Minibinder design against a Bacteroidota SMI1/KNR4 family protein

The target is an SMI1/KNR4 family protein from Bacteroidota, or possibly one domain of it.

Target sequence: MLKLKELREKWVIENTLYGSAADPEYLRSFQKENNVIIPEDLMTYFKSLNGTGGECTNELYEFYSIDRIVKVKDEFKNKKGIPDYKGLLAINEISKLYVFANFTFDLFVYAIKLYPDFSDENEVYILCGEKYQKIANSFSEFVELYLNDAKELYFPTRE

Starting binder: MKKRAEEIFERMKNYTEIIKELTDSEDDDIELFEEVVQEVYDFLFDYRDLMRELRKKYKDEETKELIEELRASIKEFLKNFEKFLKKVEKLQ

Backbone model:
Amino acid sequence: MLKLKELREKWVIENTLYGSAADPEYLRSFQKENNVIIPEDLMTYFKSLNGTGGECTNELYEFYSIDRIVKVKDEFKNKKGIPDYKGLLAINEISKLYVFANFTFDLFVYAIKLYPDFSDENEVYILCGEKYQKIANSFSEFVELYLNDAKELYFPTRE
Amino acid sequence: MKKRAEEIFERMKNYTEIIKELTDSEDDDIELFEEVVQEVYDFLFDYRDLMRELRKKYKDEETKELIEELRASIKEFLKNFEKFLKKVEKLQ
Repeated sequence: MLKLKELREKWVIENTLYGSAADPEYLRSFQKENNVIIPEDLMTYFKSLNGTGGECTNELYEFYSIDRIVKVKDEFKNKKGIPDYKGLLAINEISKLYVFANFTFDLFVYAIKLYPDFSDENEVYILCGEKYQKIANSFSEFVELYLNDAKELYFPTRE
Repeated sequence: MKKRAEEIFERMKNYTEIIKELTDSEDDDIELFEEVVQEVYDFLFDYRDLMRELRKKYKDEETKELIEELRASIKEFLKNFEKFLKKVEKLQ
């Protein structure tokens, strides 16, 4: 179950509640153009909080509004930098991942797998350059990790 | 907690000076720039950990003021860091 009220309360307390409800027509268009179904929990999130409004949270997360949600491959295909995400673009496991949040200018990127048909799971990954790891099976589970400051949200600082 | 915040402010000031200088210079030493980026990321993890600790006491007025001061400072720092990252991107 999505802990939407707790997420909202956290962002209120942190004075980072800047997102606004997504246009339902935009949500339908996103699904058609990308041939995906947005799961109900993520849909509820977009219809309410819809990201952090272009701001970072106190802990340096930026959550995206629906208009910034893009495939990992599209986001990084023409980008250089540190970390360098180029090595992930050919990996099949990363296909169909859509970026919905980052930590500190894409040091870590959080992305969710979206399917063309109903799925019981929408896997969430953390990405850092060429490293990737599944950390949740739904947006709701990712929000639980986030609200609990879970270790799964980070790769070790000393690698 | 106040000492830890003072250390974070001092590190932020020092890194701001370093990254501004490197951003504005004609220097193209990519190995140095990558090392600086890594050091800044390590610093940002320490900043995040401090903000998590402060959030536990967010109702205390002194803590609220400290959080707001840190937020304002980090916002400015991140603007400078973003410019530096764009320079690094161009050199790659």

The target's site has a largely hydrophobic center formed by L60, F103, T104, F105 and L107, adjoining a loop that carries I82. Polar surroundings include N58, the acidic group of E14, E59 and D149, and R158 near the C terminus. The 92-residue binder meets this surface mainly with its second and third helices.

All structures and binding effects described here come from computation rather than measurement. Edits are to the binder, and each variant is compared with the parent sequence, the best design up to that point.

1. Y58E is predicted to impair binding. This loop residue lies against target I13 before and after the edit, but a charged glutamate is probably a poorer neighbor for isoleucine than an aromatic ring. Binder R52 also loses its salt bridge to target E59.

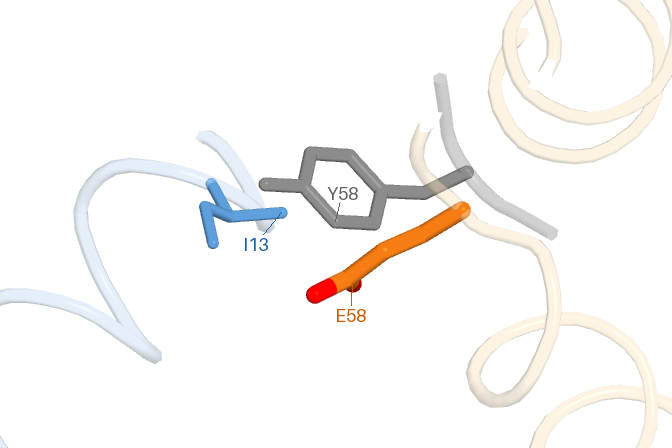
Y58E beside target I13, with the old side chain in gray, the new one in orange and the target in blue. These views use one predicted model apiece and draw its polar contacts as dashes; a bond that most other predictions lack is treated as absent in the text.

2. R52E+E89G scores far below the parent sequence. In helix 2, R52 forms salt bridges with target E59 and D149, whereas glutamate puts a negative charge beside them; binder R55 also loses its bridges to target E14 and D149. In helix 3, glycine gives up most of E89's contact with target K80. Charge repulsion is the likeliest cause, although the edits are not tested separately.

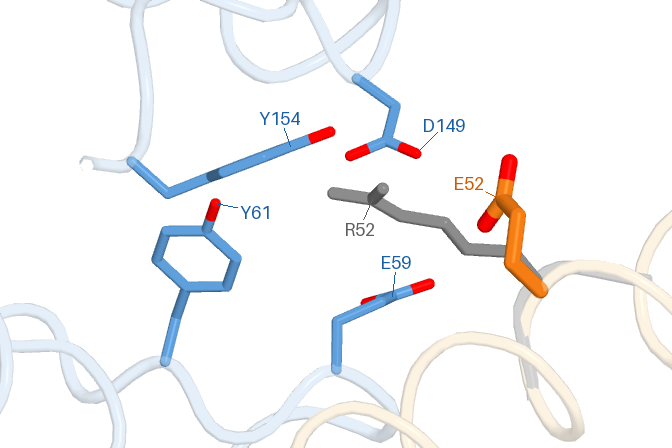
R52E with target E59, Y61, D149 and Y154.

3. R71L+L85K+Q92E is predicted to be very harmful. In the parent sequence, R71 hydrogen-bonds to target N58 and the backbone of E14 and N15, L85 rests on target F105, and Q92 bonds to the backbone of target G81. The variant cannot be placed reliably, so its contacts are unknown. Removing hydrogen-bond donors and bringing a charge to a hydrophobic contact could both contribute.

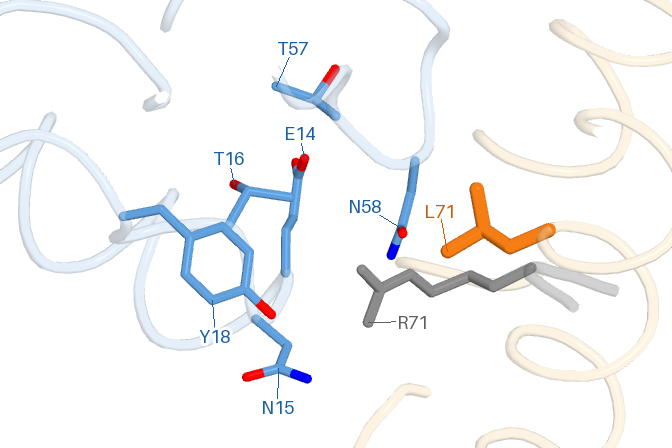
R71L with nearby target residues, including E14, N15 and N58.

4. Y47E+I67T scores below the parent sequence. Y47 in helix 2 covers target L60, and I67 in helix 3 grazes target N58; neither replacement holds a steady contact. Binder Y41 gains contacts with target I82 and P83, but these may not make up for the lost hydrophobic cover on L60.

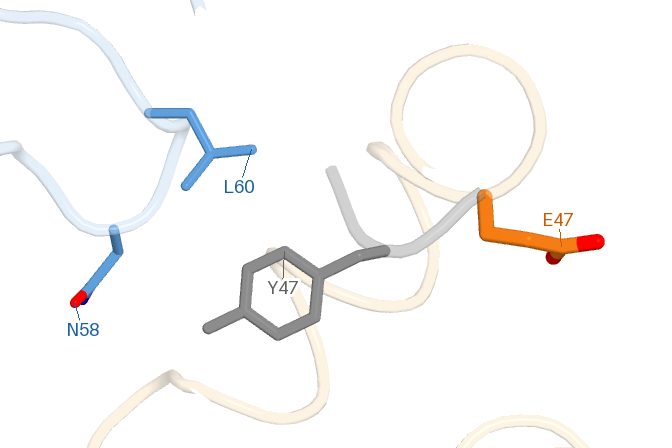
Y47E beside target N58 and L60.

5. R71H is predicted to be harmful. Histidine keeps the hydrogen bond to target N58 but bonds to the target backbone at C56 instead of E14 and N15. The shorter side chain may simply lack the reach that suits this polar patch.

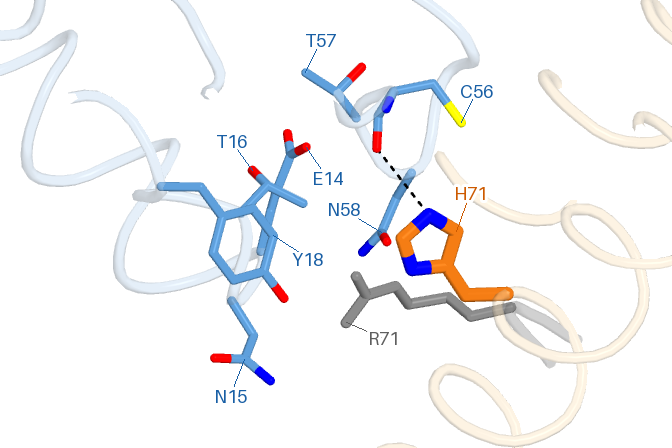
R71H among target residues including E14, N15, C56 and N58.

6. V37T is predicted to be harmless, with no gain, and is not carried forward. Threonine resembles valine in size and branching, and it keeps this helix 2 position against target I82.

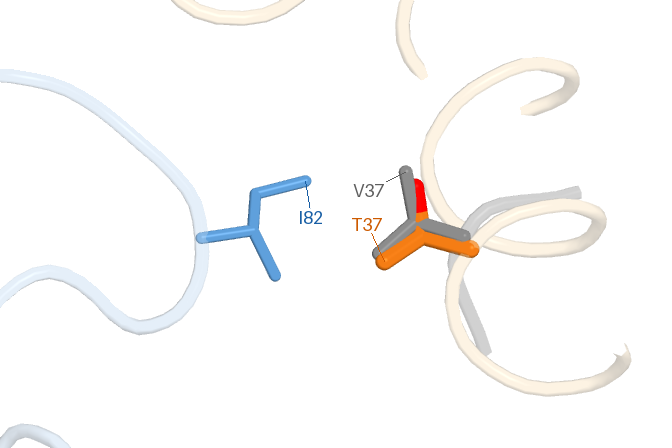
V37T next to target I82.

7. Q38Y+R71K is predicted to improve binding and becomes the parent sequence. Q38 in helix 2 only brushes target T157, while the larger tyrosine lies against I82, T157 and R158. Lysine at 71 preserves the hydrogen bonds to target N58 and the E14 backbone, losing the one to N15. The added aromatic surface is a plausible source of the gain, but neither edit is tried alone.

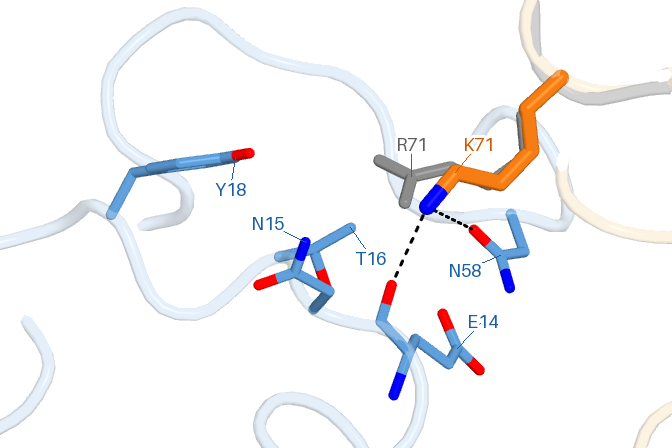
R71K with target E14, N15, T16, Y18 and N58.

8. M51E+E89D scores below the parent sequence. Glutamate at 51 retains little of methionine's contact with target N58, and nearby binder Y47 comes away from target L60. D89 touches target K79 and forms hydrogen bonds with the backbone of K80 and G81. The losses along helix 2 seem to outweigh these new bonds.

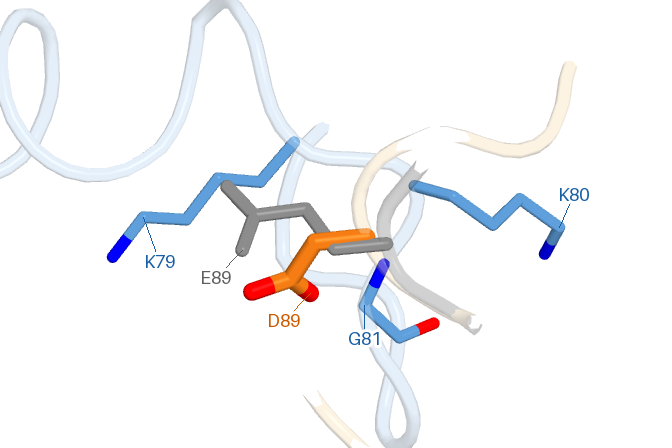
E89D near target K79, K80 and G81, with the old binder laid onto the new pose.

9. F45L is predicted to be helpful and is carried forward. The phenylalanine in helix 2 contacts target F103, L107, F108 and T157, of which leucine keeps only F103. Meanwhile, binder R48 settles against target Y61 and hydrogen-bonds to it, while binder K71 loses its bond to target N58. The smaller side chain may let the helix seat more comfortably, though its own contacts do not explain the gain.

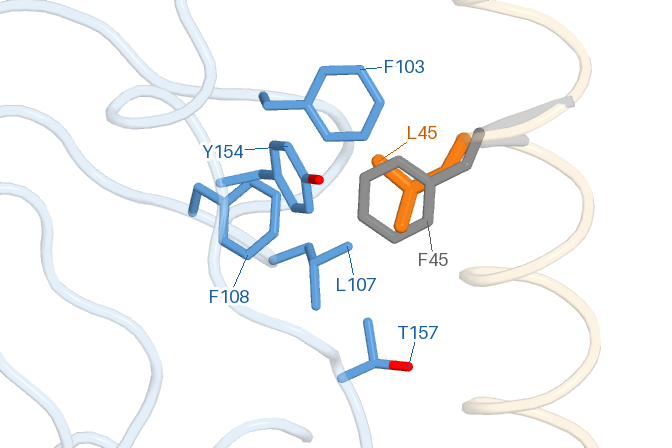
F45L with target F103, L107, F108, Y154 and T157.

10. L44A+F81W is predicted to impair binding severely. L44 in helix 2 spans target L60 and T104; alanine touches F103 and T104 but no longer reaches L60. In helix 3, tryptophan meets target F105 as phenylalanine does. A gap at 44, crowding at 81 or both could account for the drop.

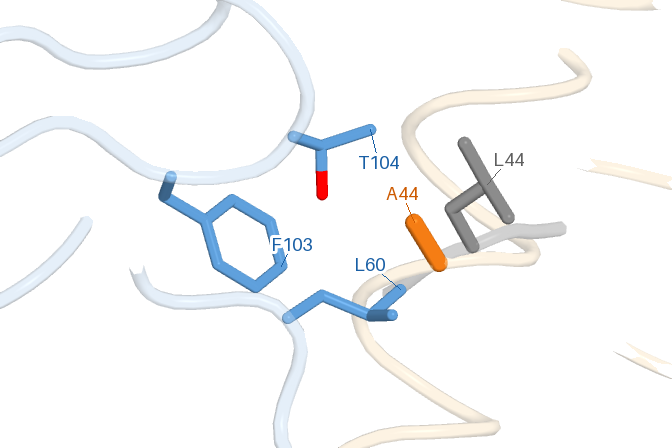
L44A facing target L60, F103 and T104.

11. Y38E+L44V scores below the parent sequence. Glutamate makes only glancing contact with target I82 and R158, where the tyrosine ring sits, and forms no salt bridge with that arginine. Valine at 44, like alanine, trades target L60 for F103. Both edits remove nonpolar surface, which probably explains the loss.

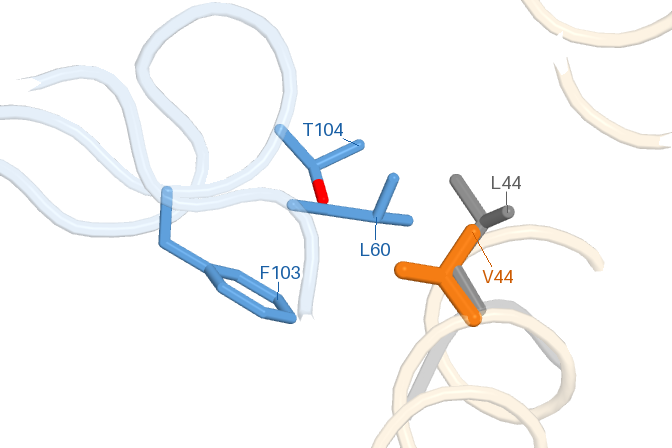
L44V facing target L60, F103 and T104.

12. E39D+Y41F+L78F scores above the parent sequence and replaces it. In helix 2, D39 forms a salt bridge with target R158, which E39 hardly contacts. F41 gives up the tyrosine's hydrogen bond to the target I82 backbone and its contact with T104, fitting against I82, P83 and L107. In helix 3, F78 keeps target F105 and also reaches L60. Better charge pairing and broader hydrophobic contact may both help, but their shares cannot be separated.

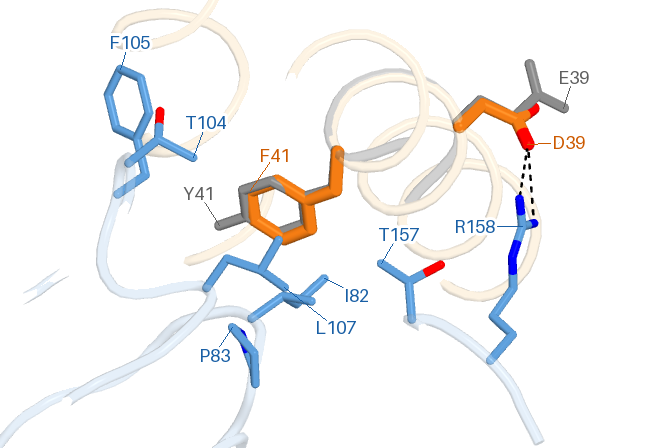
Y41F and E39D with target residues including I82, P83, L107 and R158.

13. V37T, now on the updated parent sequence, scores about level with it and is not kept. Either side chain contacts target I82, again suggesting that a small branched residue suffices here even with a hydroxyl group.

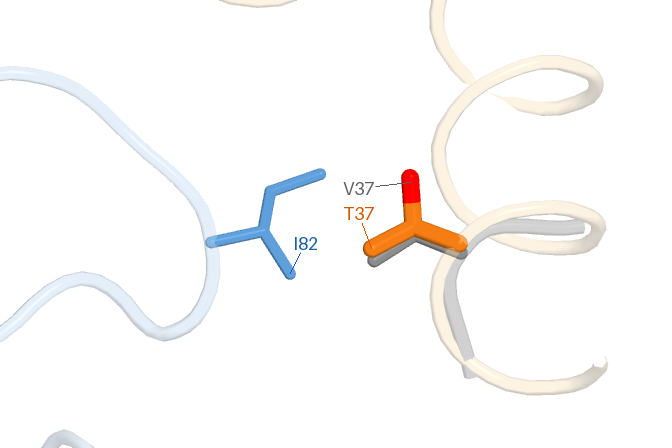
V37T and target I82.

14. R48K is predicted to leave binding about the same, so arginine stays. Lysine remains against target E59 and F103, exchanging the hydrogen bond to Y61 for one to Y154 and a salt bridge with D149. Binder R55 loses its bridges to target E14 and E59, and binder D49 comes near the like charge of target D149. These gains and losses appear to cancel.

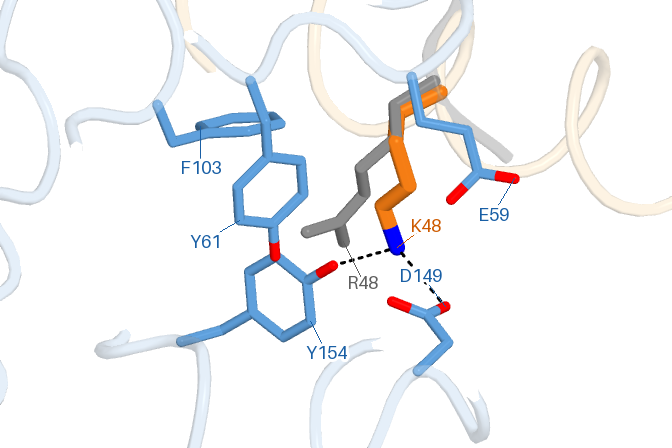
R48K with target E59, Y61, F103, D149 and Y154.

15. I18L+R48K+R55Y is predicted to be harmless but no better, and the parent sequence stands. Position 18 in helix 1 has no lasting target contact with either residue, and K48 again engages target D149 and Y154. Y55 in helix 2 gives up arginine's salt bridges to target E14, E59 and D149, lying along I13, E14 and N58 and hydrogen-bonding to N58. Ring contact may compensate for the lost charge pairing.

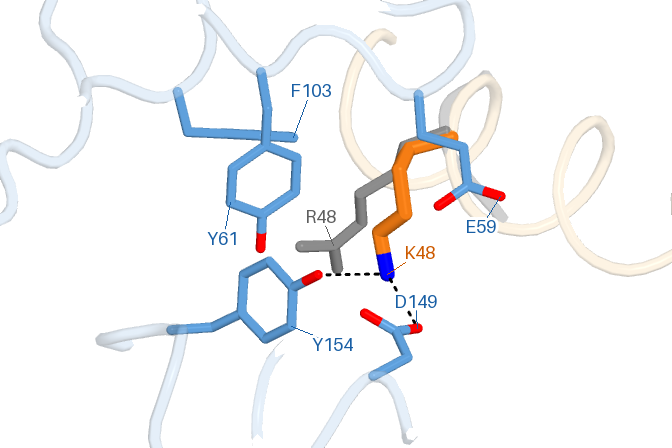
R48K among target E59, Y61, F103, D149 and Y154.

16. L44H+R55Y+I67M scores on a par with the parent sequence and is not adopted. Histidine keeps leucine's contacts with target L60 and T104 and adds a hydrogen bond to T104. Y55 rests against target K10, I13 and E14, while M67, like isoleucine, only skims target N58. The contrast with alanine and valine suggests that reaching L60 matters at position 44, although each of these variants carries other edits.

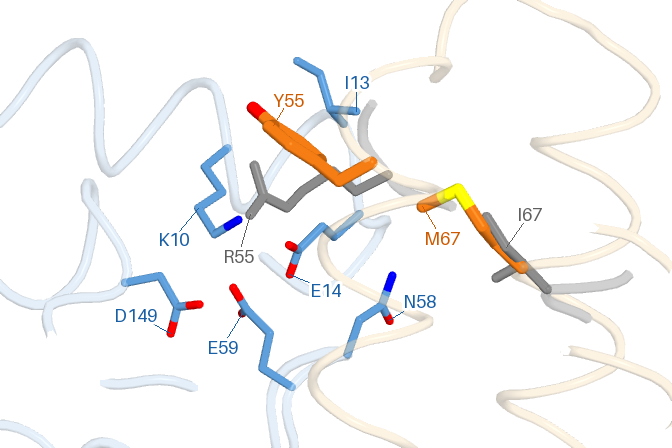
R55Y and I67M with target residues including K10, I13, E14 and N58.

17. R48K+R55Y is predicted to be neutral, leaving the parent sequence in place. K48 pairs with target D149 and bonds to Y154, and Y55 contacts target I13, E14 and N58. Binder R52 loses its bridge to target D149 and binder M51 leaves target N58, which may offset the new contacts. The similarity to variant 15 implies that I18L has little effect.

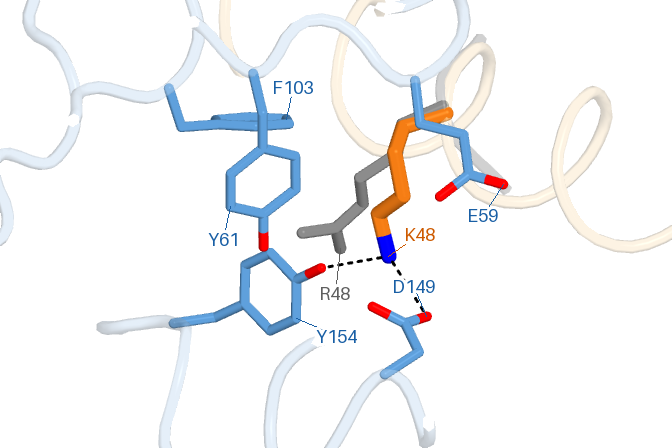
R48K beside target E59, Y61, F103, D149 and Y154.

The best design is variant 12, which carries Q38Y+E39D+Y41F+F45L+R71K+L78F relative to the start. It scores far above the starting binder, and its interface is predicted with confidence.

Final binder: MKKRAEEIFERMKNYTEIIKELTDSEDDDIELFEEVVYDVFDFLLDYRDLMRELRKKYKDEETKELIEELKASIKEFFKNFEKFLKKVEKLQ

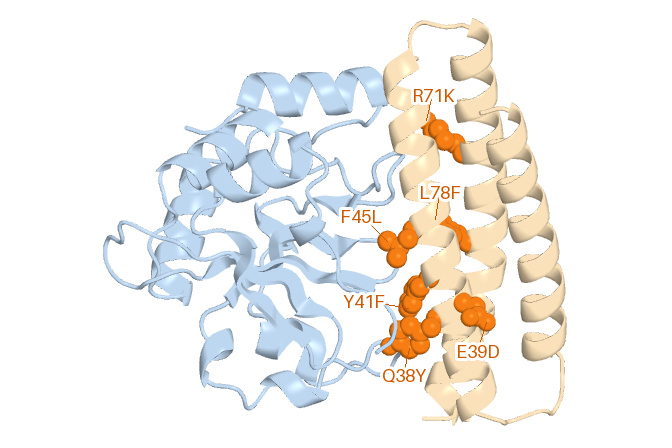
The final complex, with the target in pale blue, the binder in pale orange and side chains that differ from the start as orange spheres.

The predictions favor a binder with well-fitted hydrophobic cover across the center of the site. Aromatic residues at binder positions 38 and 41 meet target I82, with valine or threonine acceptable at 37. Binder L44, Y47 and F78 cover target L60, while F78, F81 and L85 gather around target F105. Size appears to matter in both directions: position 44 seems to need the reach of leucine or histidine, yet position 45 does better with leucine than with phenylalanine.

Around that center, the predictions favor complementary charges and long hydrogen-bond donors. Binder D39 and D42 face target R158, R52 faces target E59 and D149, and arginine or lysine at 71 sits by target N58. Binder position 48 accepts either arginine or lysine, and 55 accepts tyrosine in the combinations tried.

The modelled results argue against an acid at binder position 52, and against glutamate in place of the nonpolar contacts at 38, 47, 51 and 58. They also disfavor histidine at 71 and the combinations that shrink 44, enlarge 81 or put leucine at 71 with lysine at 85. Of these unfavorable edits, only Y58E and R71H are tested alone, so the other cautions are inferences from combined changes.